Tuning an antibody against a nitrogen starvation response protein

The starting design is an antibody Fv that sits with loops from both its heavy chain (HC) and light chain (LC) against the target, an MSMEG_0570 family nitrogen starvation response protein from Gammaproteobacteria. All structures and outcomes here come from computation, not experiment.

Target sequence: MPSVNFTVKWPNGEQIQYYSPSTVIYKYLSMGQCYPSTQFLHQVENGLYAASERIRACYGFACSSAMDNLAMIKHQARLFELSPEDQITVIEMTNK

Starting design: VH: QITLKESGPTLVKPTQTLTLTCTVSGFSPPRPIDHWIRQPPGKALEWLGVIFYNDDKGYNAAFMSRLTITKDNSKNQVVLTMNNMDPVDTATYYCAREVDFKAYLEYWGQGTLVTVSS VL: DIQMTQSPSSLSASVGDRVTITCKASQDIENYLAWYQQKPGKAPKLLIYDATSRATGVPDRFSGSGYGTDFTFTISSLQPEDIATYFCQQSYISPWTFGQGTKLEIK

The predicted pose of the binder on its target:
Amino acid sequence: MPSVNFTVKWPNGEQIQYYSPSTVIYKYLSMGQCYPSTQFLHQVENGLYAASERIRACYGFACSSAMDNLAMIKHQARLFELSPEDQITVIEMTNK
Amino acid sequence: QITLKESGPTLVKPTQTLTLTCTVSGFSPPRPIDHWIRQPPGKALEWLGVIFYNDDKGYNAAFMSRLTITKDNSKNQVVLTMNNMDPVDTATYYCAREVDFKAYLEYWGQGTLVTVSS
Amino acid sequence: DIQMTQSPSSLSASVGDRVTITCKASQDIENYLAWYQQKPGKAPKLLIYDATSRATGVPDRFSGSGYGTDFTFTISSLQPEDIATYFCQQSYISPWTFGQGTKLEIK
């Protein structure tokens, strides 16, 4: 259950690294995959909720780490004023 | 090289509050997760609780009502506070470090024996 | 809570012998199982994580196997420095729980 760093290339070319506290994120995101923005936001949200749930079982409390990363991703999407068809690419995923 | 060392009193009286400090030195990994574990003489280890690098905390429900774990990142210290000590709480207390949600205890302190008696 | 039961509680073996210790979880813990060595008066030392993986610097004679509820720890050729208590630990569900330990002595 190690953490996973994943790097997102936003439509303006900016590359930002986020992380999931659980490898469960691999069920929701694929390295090298390009997504429409609405699909990416749905999948990353589901993936980080699943990671938070696994951490809760393991340690006995809800993980703020996963939710903090989700909040950062959502904030970034709002700042860029994305349209539904804008493309977001997961350019790197590495276990830590 | 990461080194953990427990410090604090070795003798406490029943009803007193125990405070133990774990001082961490050496290389600091990116997401340290620190645990407290105790071992009563001749018995199995008991997990007490955990504190995360971001101050999230989890406690064993058996101890939750009298247990607090805090940390001071400026001093590289993790602190265990346990209220209302009883002779059955006599044990060797360990701090241990987990890295990056790996879910195993890679680094351990040497432990400190705490005796609770009149 | 998940109960971890080790067998045997103690054993005595000769240098060069193959030693096997088992650990049973009261419910499925997948591979969230670690093995530790604890020498008298010392802190535990991690040997095996994720049920089967050796920690850094741990000799090849130490190995682990299993998944789910039944786990095995093996020392392929016992050495004099292996005198210790060995115990398993689950980290699948809070609270984390430990086996009662197996005391290993050398004849």

Residues are numbered sequentially along each chain, not by an antibody scheme. Both chains gather around target Tyr59, at the end of a helix. HC CDR2 follows the target onward past Phe61 to Ser64, HC CDR3 reaches target Ser3, Pro21 and Lys96, and LC CDR3 lies along the helix.

We begin with HC E98Q/LC I93P. HC Glu98 hydrogen-bonds to target Tyr59 and rests against it, while LC Ile93 only grazes target Ala57 and Cys58. The resulting candidate is predicted to be a looser binder than the starting design. HC Gln98 keeps the Tyr59 contacts, but LC Tyr92 gives up target Arg54 to LC Glu30 and Tyr32. Proline may be reshaping its loop, though either swap could be responsible.

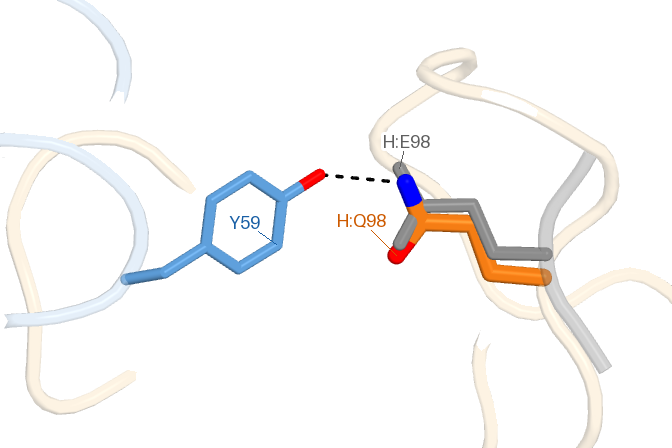
HC E98Q beside target Tyr59, with the old side chain in gray, the new one in orange and the target in blue. Dashes in these pictures mark polar contacts in a single prediction; only those that persist from model to model count as bonds in the text.

HC F101H replaces a phenylalanine lying against target Pro21 and Ile55. With this swap, predicted binding comes out about equal to the starting design, which remains the current lead. Histidine keeps Pro21 and trades Ile55 for target Pro2, Ser3 and a hydrogen bond to Tyr19. A similarly sized polar ring seems to recover about what it gives up.

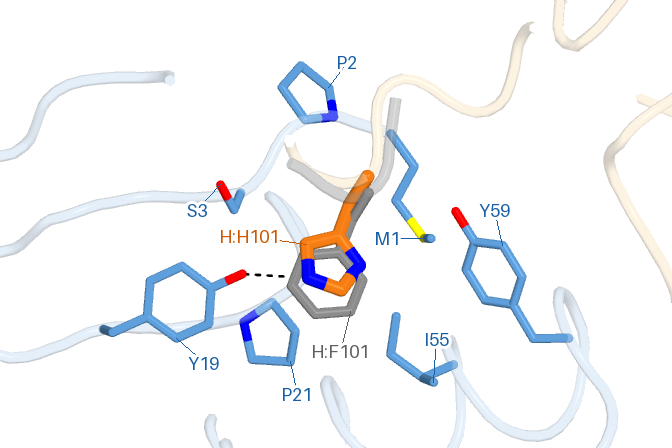
HC F101H among target Pro2, Ser3, Tyr19, Pro21 and Ile55.

HC E98R/F101Y changes both the glutamate at target Tyr59 and the ring at target Pro21 and Ile55. The computed verdict is a probable large impairment. HC Arg98 bonds to the backbone of target Met1, and HC Tyr101 lies against target Lys96, so both leave their old partners. A longer, oppositely charged residue may not fit beside Tyr59, but the added hydroxyl could also contribute.

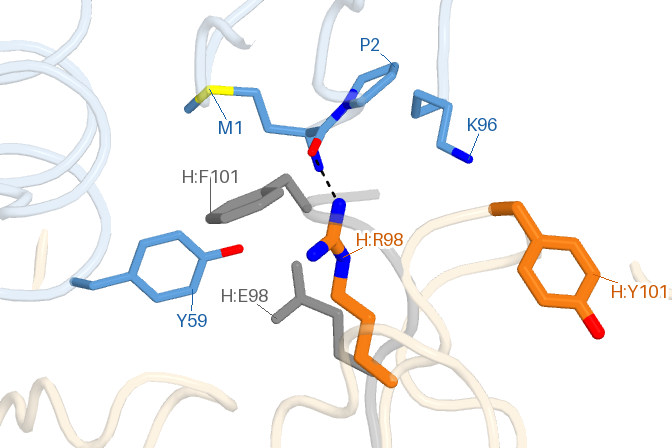
HC E98R/F101Y with target Met1, Pro2, Tyr59 and Lys96, the old binder overlaid on the new pose.

HC K57T shortens a lysine that just brushes target Phe61. If this swap were made, binding would be expected to stay about the same, and it is not kept. Threonine is equally peripheral, which probably explains the indifference despite small contact shifts elsewhere.

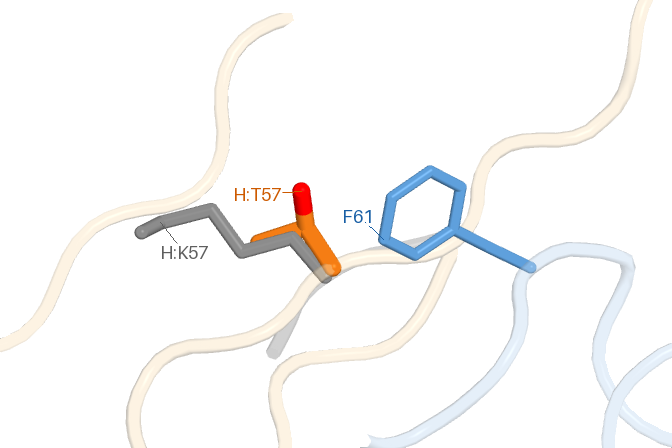
HC K57T near target Phe61.

In HC F52Y/K102Y, the outgoing phenylalanine rests on target Tyr59 and Phe61, and the lysine hardly reaches target Pro2 and Lys96. Due to these swaps, the modelled interaction is reinforced, and this candidate becomes the current lead. HC Tyr52 lies against target Phe61 and Cys63 and hydrogen-bonds to Tyr19 and Ser65. HC Tyr102 settles against Pro2 and Lys96, bonding to the latter's backbone. Each tyrosine combines a broad ring with a polar tip, so either or both may supply the gain.

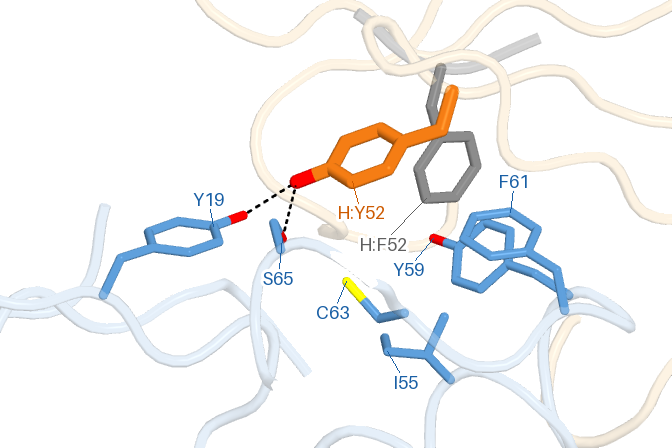
HC F52Y among target Tyr19, Tyr59, Phe61, Cys63 and Ser65.

LC S91G/W96Y alters a serine that skims target Arg54 and Cys58, and a tryptophan that covers target Cys58 and Tyr59 while bonding to the Cys58 backbone. Assuming the binder acquires both, the complex is predicted to be far less stable than with the current lead. The antibody adopts a different pose, with LC Tyr96 against target Lys27. Losing the tryptophan's grip on the helix end is a plausible cause, although glycine could also loosen the loop.

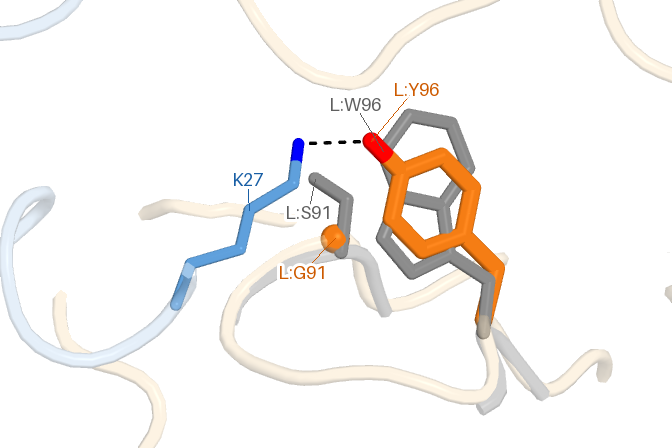
LC S91G/W96Y with target Lys27, the old binder overlaid on the new pose.

HC N54R replaces an asparagine that hydrogen-bonds to target Ser64. The result is a tighter predicted binder, and it takes over as the current lead. The arginine keeps that bond and also lies along target Ser64 and Ser65. HC Ile33 now meets target Tyr59, although HC Tyr52 loses its bond to target Tyr19. The longer polar side chain probably helps by covering more of this helix.

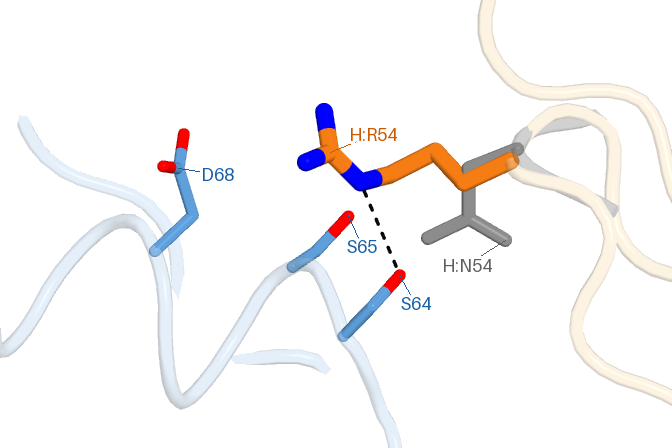
HC N54R beside target Ser64, Ser65 and Asp68.

HC E98D shortens the acid that touches and hydrogen-bonds to target Tyr59. Computed binding comes out about level with the current lead, so glutamate stays. Aspartate makes the same contacts, suggesting that the site accepts an acid of either length.

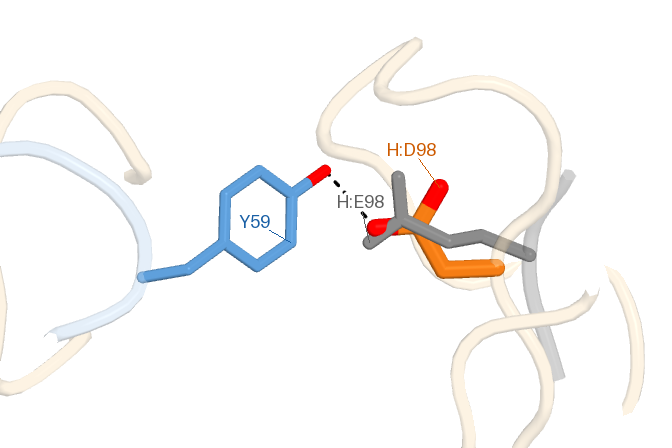
HC E98D beside target Tyr59.

HC F101R removes a ring that by now nestles among target Pro21, Ile55, Tyr59, Phe61 and Cys63. The prediction on this target is a severe impairment. Arginine abandons that cluster, retaining only a backbone bond with target Met1, and HC Tyr52 loses target Ser65. A flexible, charged side chain is probably a poor match for this largely hydrophobic pocket.

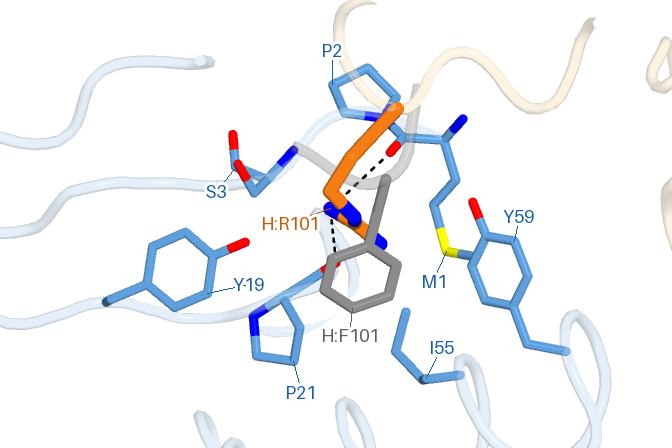
HC F101R with target Met1, Pro21, Ile55 and Tyr59.

HC D56E/K57T lengthens an aspartate that touches target Phe61 and bonds to the backbone and side chain of target Ser64, and replaces the marginal lysine next door. If both swaps were made, modelled binding would probably be compromised. The contacts are unchanged and do not explain the drop. Since K57T alone is neutral in the starting design, suspicion falls on the longer acid.

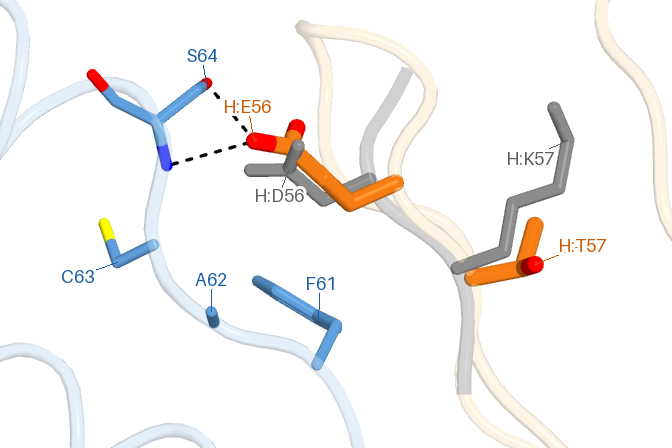
HC D56E/K57T along target Phe61, Ala62, Cys63 and Ser64.

HC Y52N/D100E changes the tyrosine at target Phe61, Cys63 and Ser65, along with an aspartate that touches target Lys96 and pairs backbones with target Ser3. With this pair, the predicted interaction is undermined. HC Asn52 keeps only Phe61, whereas HC Glu100 holds on to Ser3 and Lys96. The missing ring looks the likelier cause, though neither swap is tested alone.

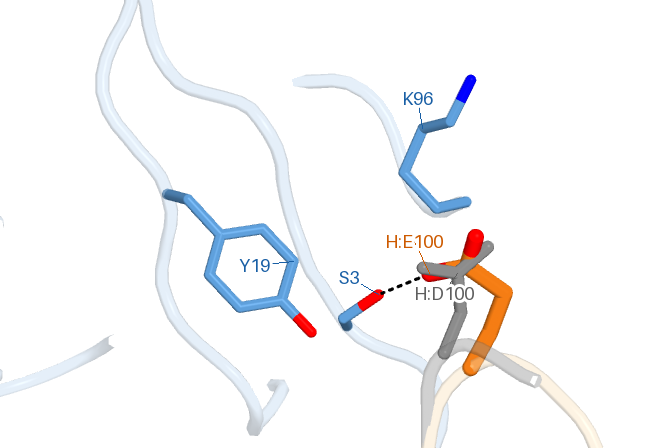
HC D100E with target Ser3, Tyr19 and Lys96.

LC I93V trims the isoleucine at the fringe of target Ala57 and Cys58. Should the binder acquire it, the complex is expected to be about as stable as before, and the current lead stands. Valine also makes only glancing contact, so there is apparently little to gain or lose.

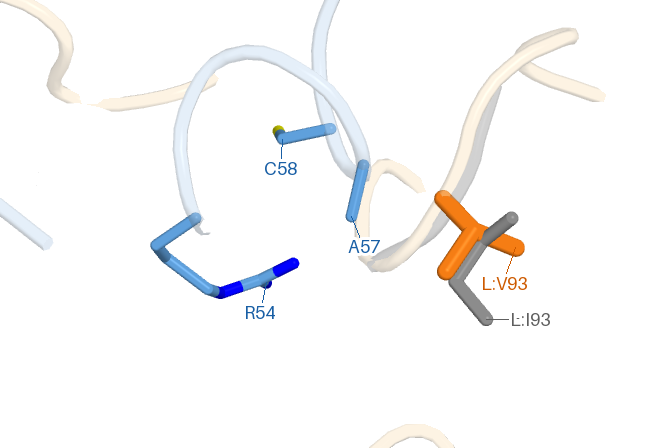
LC I93V near target Arg54, Ala57 and Cys58.

HC D56Q/LC S94V replaces the aspartate at target Phe61 and Ser64, plus a serine that touches target Tyr59 and makes backbone bonds with target Ala57 and Cys58. This candidate is computed to be a looser binder than the current lead. HC Gln56 keeps its partners and adds a bond to the backbone of target Ala62, but LC Val94 loses the Cys58 bond. The branched valine may distort the backbone pairing, or extra length at HC 56 may again be a cost.

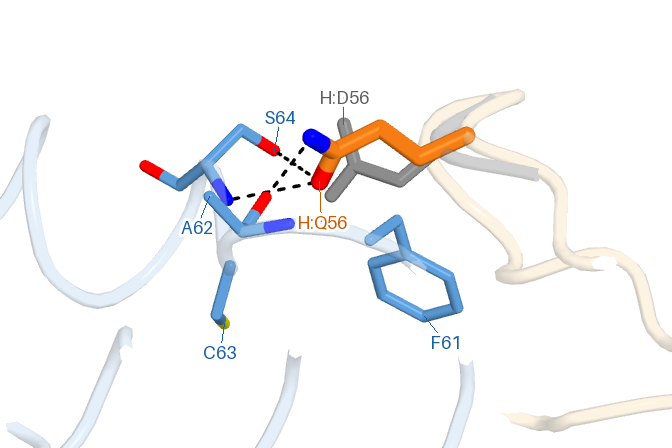
HC D56Q along target Phe61, Ala62, Cys63 and Ser64.

HC R54Q/Y102R exchanges the arginine along target Ser64 and Ser65 and the tyrosine against target Pro2 and Lys96. With these swaps, predicted binding comes out stronger, and both pass into the current lead. HC Gln54 hydrogen-bonds to target Ser64 and Asp68, while HC Arg102 keeps the bond to the Lys96 backbone. Both shed packing, so polar complementarity may be the reason. The Asp68 bond could help, as could a positive charge near the target's C-terminus at Lys96.

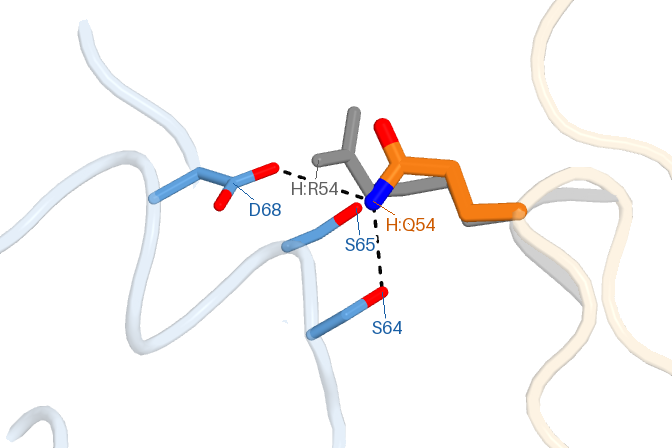
HC R54Q beside target Ser64, Ser65 and Asp68.

HC R31W/F101W puts tryptophans in place of the arginine leaning on target Tyr19 and the phenylalanine in the hydrophobic pocket. The computed outcome is a probable impairment, and a large one. HC Trp31 finds no lasting partner. HC Trp101 keeps the pocket contacts and bonds to Tyr19, but HC Tyr52 loses target Cys63 and HC Asp100 loses a bond to target Ser3. The bigger ring may be crowding its neighbors.

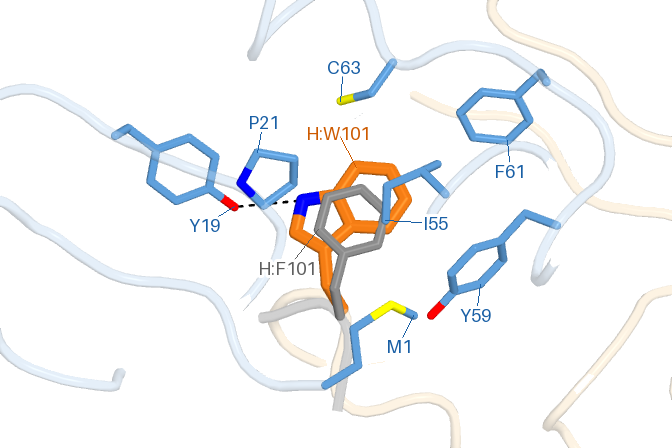
HC F101W among target Tyr19, Pro21, Ile55, Tyr59, Phe61 and Cys63.

HC R31W/LC Y32F changes that same arginine at target Tyr19 and a tyrosine resting on target Met1. If these swaps were made, predicted binding would be essentially untouched, so neither is kept. LC Phe32 still covers Met1, and HC Trp31 merely brushes target Ser65. Because R31W is tolerated here, F101W is the likelier source of the previous candidate's drop.

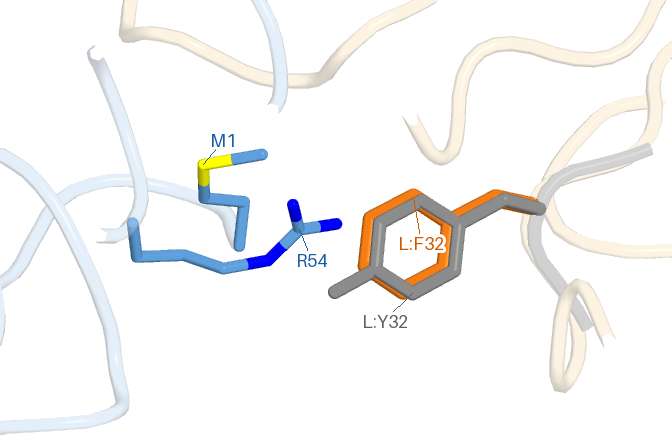
LC Y32F with target Met1 and Arg54.

The best design overall carries HC F52Y/N54Q/K102R with an unchanged LC. It is predicted to bind far better than the starting design, and its interface is modelled with confidence.

Final design: VH: QITLKESGPTLVKPTQTLTLTCTVSGFSPPRPIDHWIRQPPGKALEWLGVIYYQDDKGYNAAFMSRLTITKDNSKNQVVLTMNNMDPVDTATYYCAREVDFRAYLEYWGQGTLVTVSS VL: DIQMTQSPSSLSASVGDRVTITCKASQDIENYLAWYQQKPGKAPKLLIYDATSRATGVPDRFSGSGYGTDFTFTISSLQPEDIATYFCQQSYISPWTFGQGTKLEIK

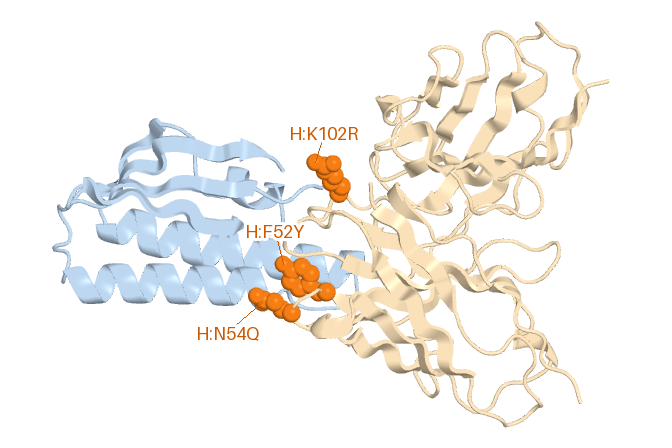
The whole final complex, with the target in pale blue, the binder in pale orange and the side chains that differ from the start as orange spheres.

The predictions favor a binder that surrounds target Tyr59 and fills the adjoining hydrophobic pocket with a modest ring. Phenylalanine suits HC 101, and histidine matches it in the starting design. Arginine there is strongly disfavored, while tyrosine and tryptophan appear only in pairs that fare far worse. At HC 98, an acid of either length serves as a partner for Tyr59.

Along target Phe61 to Asp68, the favored combination is tyrosine at HC 52, a long hydrogen-bonding side chain at HC 54 and a short aspartate at HC 56. HC 102 appears to benefit from reaching the backbone of target Lys96, though that evidence comes only from paired swaps. The models also suggest keeping LC Ser94 and Trp96 at the helix end and avoiding proline at LC 93, again on paired evidence. Mild changes at the fringe, such as threonine at HC 57 or valine at LC 93, are predicted to make little difference.